The target is FliJ, a flagellar protein from bacteria of the order Hyphomicrobiales. Its binding site is a helical surface on which nonpolar side chains lie among charged and polar ones.

The target sequence is: MTAPDKKRLEAMRRIAELRRQLKQIEELRLARVMREEAEIDEKCVALIATLNDDTPLHGLFAGHMASRLKRLTEQRALLEPLKAQQIAAVMTEARHTRFAETMIDRLEVGVAAEEEKRQLESLVEGALARRRHASLA

The starting design, a minibinder of 67 residues, is: SIIEALKRFIEENLNSDDDDDDGDVSDAIDIMIEVALDFDDDDETIEAQDVAWDPLKKLLKRRLKRL

Here is the predicted structure of the unmutated complex.
Amino acid sequence: MTAPDKKRLEAMRRIAELRRQLKQIEELRLARVMREEAEIDEKCVALIATLNDDTPLHGLFAGHMASRLKRLTEQRALLEPLKAQQIAAVMTEARHTRFAETMIDRLEVGVAAEEEKRQLESLVEGALARRRHASLA
Amino acid sequence: SIIEALKRFIEENLNSDDDDDDGDVSDAIDIMIEVALDFDDDDETIEAQDVAWDPLKKLLKRRLKRL
Repeated sequence: MTAPDKKRLEAMRRIAELRRQLKQIEELRLARVMREEAEIDEKCVALIATLNDDTPLHGLFAGHMASRLKRLTEQRALLEPLKAQQIAAVMTEARHTRFAETMIDRLEVGVAAEEEKRQLESLVEGALARRRHASLA
Repeated sequence: SIIEALKRFIEENLNSDDDDDDGDVSDAIDIMIEVALDFDDDDETIEAQDVAWDPLKKLLKRRLKRL
């Protein structure tokens, strides 16, 4: 193993950092869609509870509240394809991140194996040099 | 050359205010991976890193701040 493999390892570590950041961005975008869903769901629950209230004054506003519930339901439905798209994006970037990390692991194994080989060769050369020195003495 | 194509691609993304253009960032990262893994020339690996690393890191940091 040579100096190019150490440089490849450094490059892949930088690449993996970029992949992790991109994954985080996609995760935050998914979280935003899920917050919007939860906000719409809360409004729908509140409207349904109000429409079920047995006070005469709510009868005057029931048509308005039913129309608002319909619009909220329509908005909620529009979020489903956006959520699906964002889930797919998160899964894609998770795969990209995992592949980059796997490449780092492979390069690290190779670098470590070559360093071990070089250390063994240095020990053998030192031992042979000591034997030659002792025989000349 | 691949390095010149990467430069043009990054310059286009750095001038974009469109936060929804993550596919182009992912493509630039793919080119960095290809250069790092498929080419044995250390000068190309170093040049691709110099061209791409800081601009992409700054771009992604800006996008994270907006979220």

The site takes in target residues from P4 to R32, together with E93, H96, F99 and M103. The binder meets it with its second and third helices and adjoining loops. Each candidate is made from the best design so far, the incumbent, and is compared with it. All structures and outcomes here come from computational predictions of the interface, not from measurements.

The first candidate, W53K, modelled in complex with the target, is seemingly a far weaker binder. In the binder's third helix, W53 rests against target R14, E17 and L18. The lysine variant cannot be placed reliably, so its contacts are unknown. It probably suffers both from losing a broad aromatic surface and from bringing a positive charge near target R14.

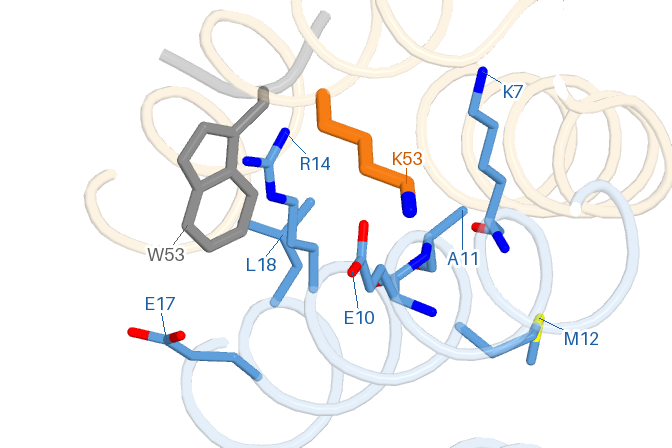
W53K is laid onto the incumbent's pose near target R14, E17 and L18, with the old side chain gray, the new one orange and target residues blue. These views use one predicted model apiece and draw its polar contacts as dashes; the text goes by what most predictions agree on, which may be fewer bonds.

If M32Y is introduced, the predicted verdict for binding is severe impairment. M32, in the binder's second helix, lies against target I15 and L18, and with tyrosine no trustworthy pose emerges. A flexible methionine can adapt to these branched side chains, whereas a rigid ring with a polar tip may not fit.

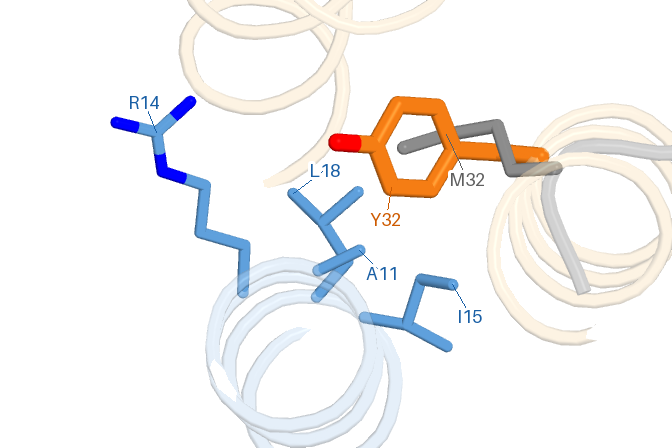
M32Y is overlaid on the incumbent's pose beside target I15 and L18.

Variant L37Q is predicted to be affinity-lowering. At the end of the binder's second helix, leucine sits against target M12 and M103. Glutamine only grazes target F99 and M103, and the salt bridge from binder D40 to target R8 disappears. An amide seems a poor substitute for hydrocarbon on this greasy patch.

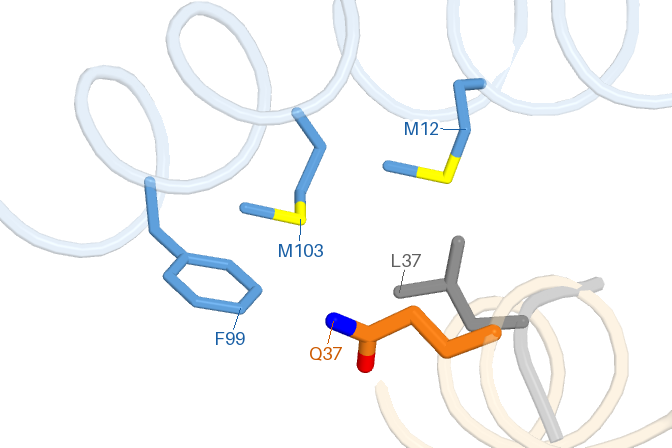
L37Q is shown with target M12, F99 and M103.

Once R63F is introduced, the design is expected to become a much weaker binder. R63, in the binder's third helix, lies close to target R29, so removing its charge might be thought to relieve a repulsion. Yet the variant has no dependable pose, and the contacts do not explain why.

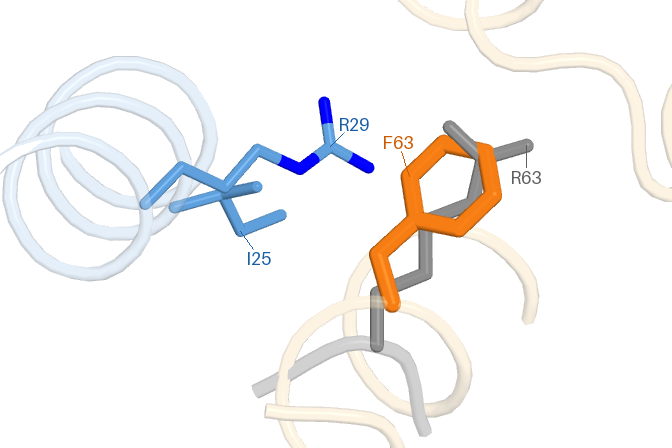
R63F appears beside target I25 and R29.

The A36P form is predicted to grip the target far less tightly. Binder A36 uses its backbone to hydrogen-bond with target R8, while the proline variant finds no convincing placement. Proline lacks an amide hydrogen and restricts the backbone, so it plausibly distorts the end of the second helix that presents this bond.

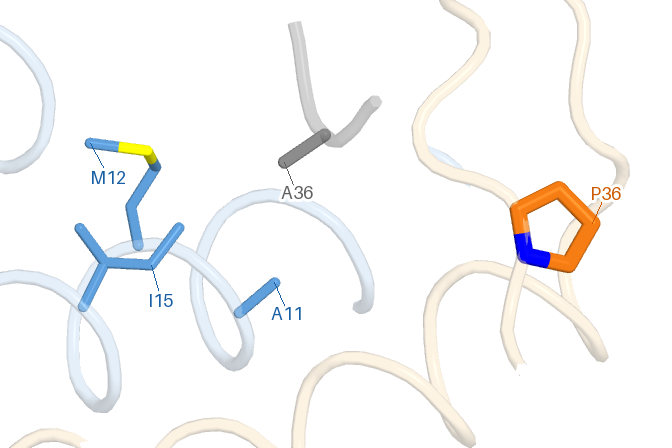
A36P is superimposed on the incumbent's pose near target A11, M12 and I15.

For the binder carrying L64I, the computed association is on par with that of the incumbent, which stays in place. Late in the third helix, leucine and isoleucine both contact target Q21, Q24 and I25. Moving the branch of the side chain apparently matters little against this partly polar surface.

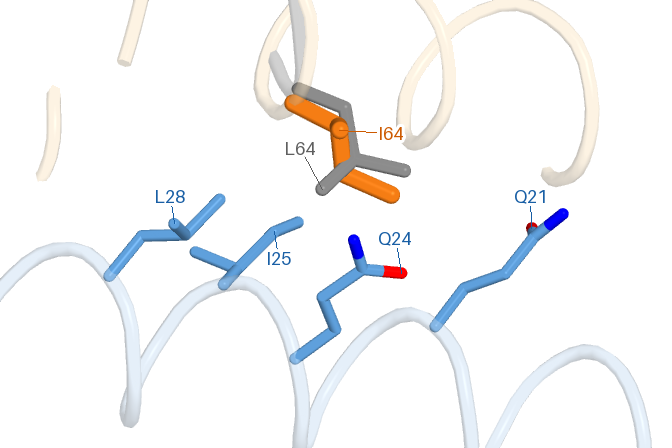
L64I is shown with target Q21, Q24, I25 and L28.

The modelled I33H variant is seemingly no different as a binder, and it is not retained. Isoleucine in the second helix touches target I15. Histidine keeps that contact and reaches target M12 and F99, while binder D22 comes against target E26. The wider contact may be offset by the cost of burying a polar ring.

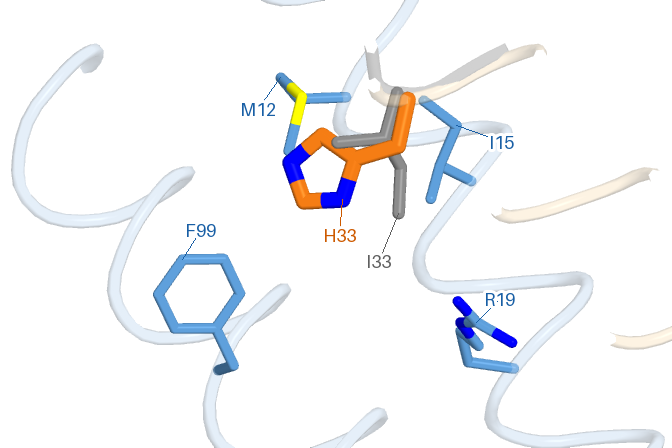
I33H appears among target M12, I15, R19 and F99.

If S26E is introduced, binding is predicted to be impaired. The serine, in the second helix, hydrogen-bonds to target R19. Glutamate makes a salt bridge there instead, but it also approaches target E93, and binder D40 loses its bridge to target R8. Repulsion between the neighbouring carboxylates may help to outweigh the new ion pair.

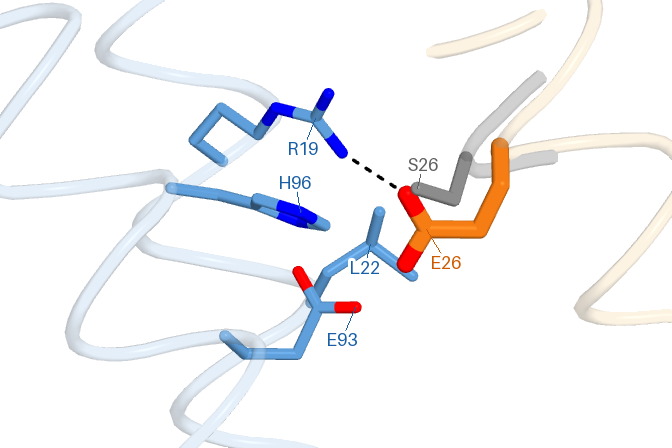
S26E is shown with target R19, L22, E93 and H96.

Candidate L56F is computed to be strongly affinity-lowering. Both side chains reach from the third helix to target L18, but contacts shift elsewhere. Binder D22 and F39 gain contact with target E26 and P4, respectively, while binder D40 and D42 lose their hold on target R8 and K7. The larger ring may force the binder to sit differently along the site.

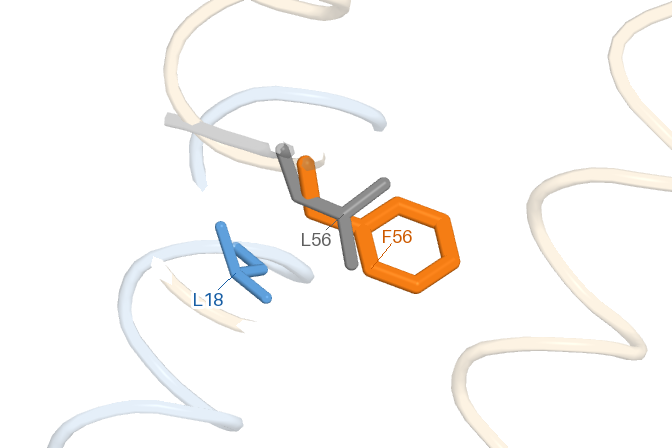
L56F appears next to target L18.

With R63W, the design becomes a weaker binder in the prediction. Tryptophan removes the like-charge pairing with target R29 and leans on target I25, but target R8 loses its hydrogen bond to the backbone of binder F39 and its salt bridge to binder D40. Both aromatic replacements thus fare worse than arginine, perhaps because a ring here disturbs the seating of the binder.

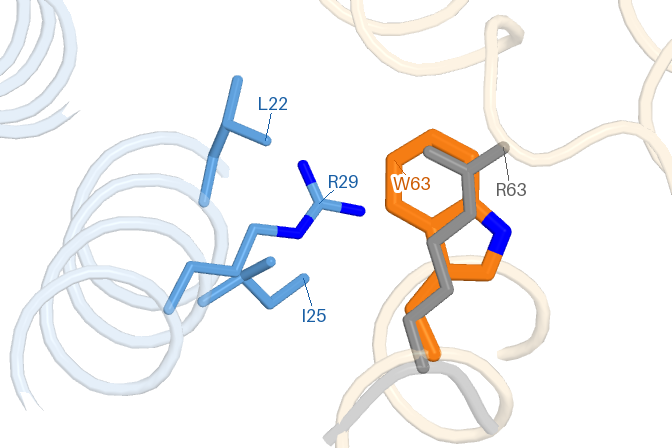
R63W is shown with target L22, I25 and R29.

The D30W form is expected to hold the target much less tightly. D30, in the binder's second helix, forms a salt bridge with target R19, and its replacement leaves the complex without a reliable pose. Loss of the charge pair, the bulk of the indole, or both could be responsible.

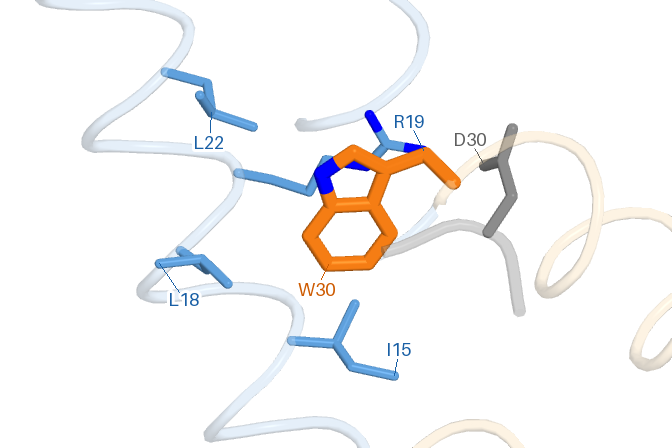
D30W appears near target I15, L18, R19 and L22.

For the binder carrying D41M, the predicted association is favored over that of the incumbent. The aspartate, in the loop between the second and third helices, has no steady partner, whereas methionine lies against target K7 and R8. Lysine and arginine have hydrocarbon stems beneath their charged tips, and covering these probably supplies the gain. Binder D40 loses its bridge to target R8 and binder D42 its contact with target K7, so neither interaction appears essential. D41M is carried forward.

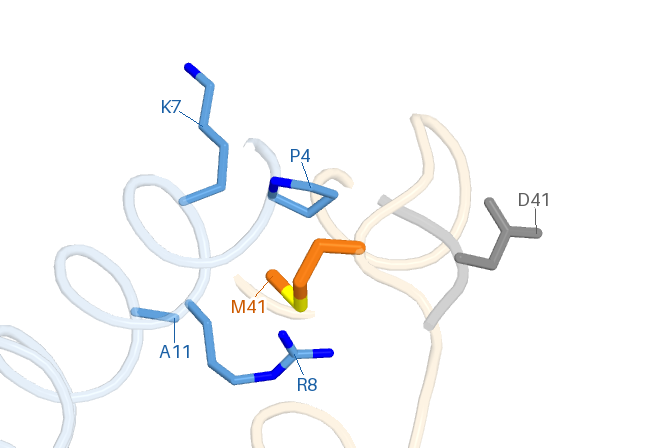
D41M is shown with target P4, K7, R8 and A11.

Modelled on this new incumbent, L56V seemingly binds no differently and is set aside. Valine preserves the contact with target L18. Binder I33 and A36 gain contact with target M12, and binder K57 with target L18, while binder Q49 leaves target A11. Taken with L56F, this suggests that the position accepts a smaller aliphatic group more readily than a large ring.

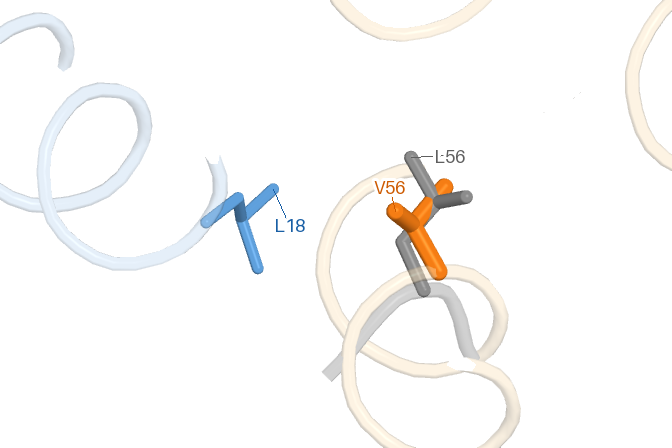
L56V appears beside target L18.

If I29Q is introduced, the computed verdict is a large impairment of binding. In the second helix, isoleucine nestles against target L18 and R19, and with glutamine the binder's placement becomes uncertain. The likely reason is that an amide gives up favorable contact with water on entering the interface and cannot replace the nonpolar packing.

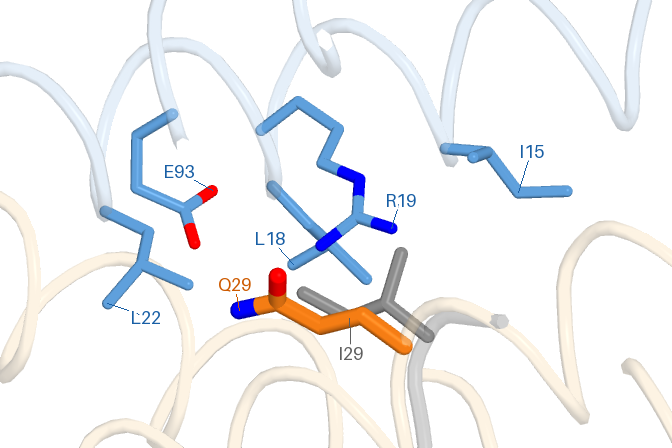
I29Q is laid onto the incumbent's pose near target I15, L18, R19 and L22.

Variant L37Y is predicted to lower affinity. Tyrosine keeps leucine's contact with target M103 but exchanges target M12 for R8, and binder W53 loses a hydrogen bond to the backbone of target R14. Since glutamine also gives up target M12, leucine's fit against that methionine may be what matters at this position.

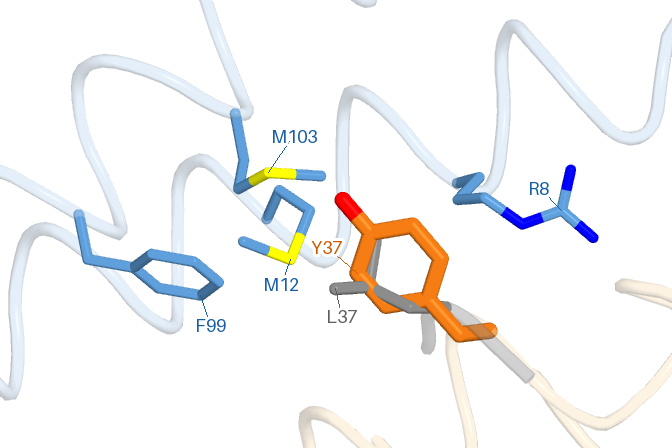
L37Y is shown with target R8, M12, F99 and M103.

Once Q49L is introduced, the design is predicted to become a tighter binder. Glutamine in the third helix rests on target A11, which leucine merely brushes. The new contacts lie elsewhere: binder S26 gains hydrogen bonds to target E93 and H96, and a backbone hydrogen bond to target R19. The local contacts do not explain the improvement, though leucine favors helices and might subtly adjust how the binder sits. Q49L joins D41M in the incumbent.

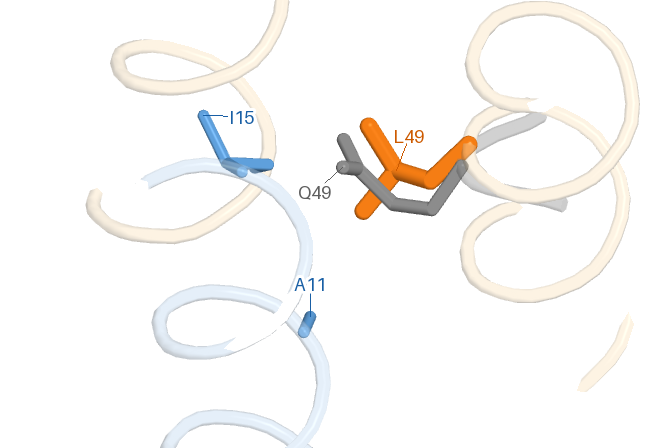
Q49L appears near target A11 and I15.

The L64R form is computed to grip the target about as tightly as the incumbent and is not adopted. Arginine keeps leucine's contacts with target Q24 and I25, adds a hydrogen bond to that glutamine and reaches target L28. Binder D19, however, loses its salt bridge to target R29, so the gains and the loss may cancel.

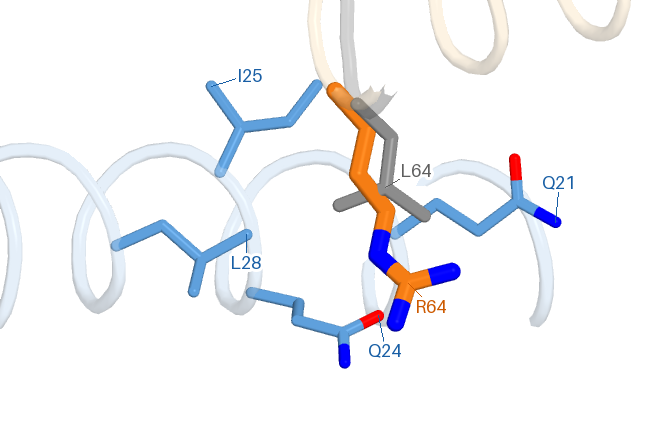
L64R is shown with target Q21, Q24, I25 and L28.

For the binder carrying A36V, the modelled association is on par with that of the incumbent, so alanine stays. Valine retains the backbone hydrogen bond to target R8 and the contact with M12, adding target A11 and I15. Binder L37 now touches target M1 and forms a backbone hydrogen bond with target T2, but loses its own to target R8. Unlike proline, a slightly larger aliphatic side chain seems to be accommodated, without net benefit.

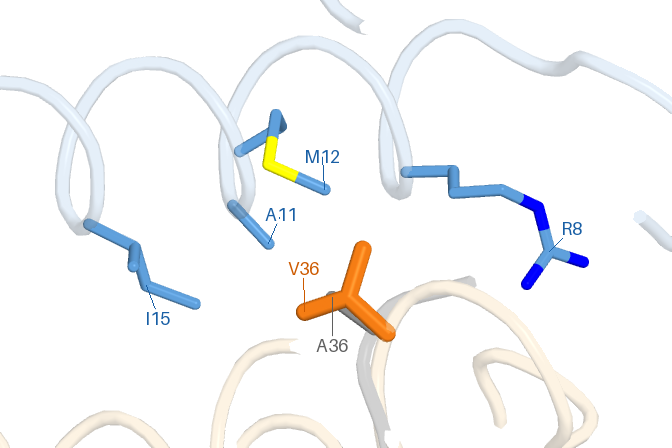
A36V appears among target R8, A11, M12 and I15.

The best design overall carries D41M and Q49L and is predicted to bind far better than the starting design.

Its sequence is: SIIEALKRFIEENLNSDDDDDDGDVSDAIDIMIEVALDFDMDDETIEALDVAWDPLKKLLKRRLKRL

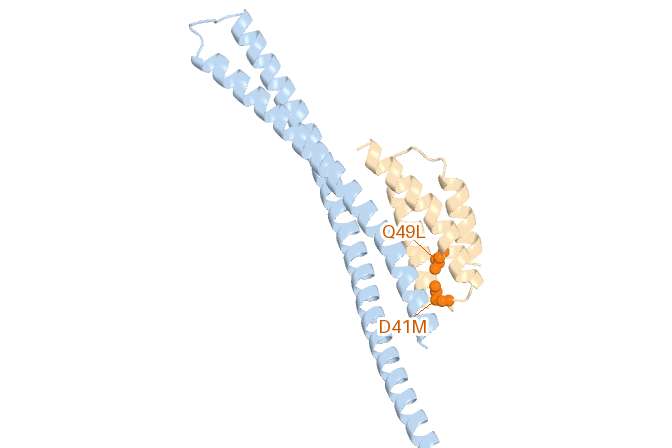
The whole final complex is shown with the target pale blue, the binder pale orange and the side chains introduced by D41M and Q49L as orange spheres.

The predictions favor a binder that covers the target's nonpolar stripe, centred on I15 and L18, with closely fitted hydrophobic side chains. On the binder, these are aliphatic I29, flexible M32, aromatic W53 and a leucine or valine at position 56, with L37 meeting target M12, F99 and M103. Beside this stripe, target R19 is best served by the binder's acidic D30 and small, hydrogen-bonding S26. Methionine at binder position 41 suits the stems of target K7 and R8, and leucine is favored at position 49, apparently for indirect reasons.

Binder positions 33 and 64 tolerate the alternatives tried, as position 36 does valine, but added contacts there bring no predicted gain. The changes to avoid in the binder are polar replacements at 29, 37 and 53, bulky rings at 30, 32, 37, 56 and 63, proline at 36, and glutamate at 26, where its charge faces target E93.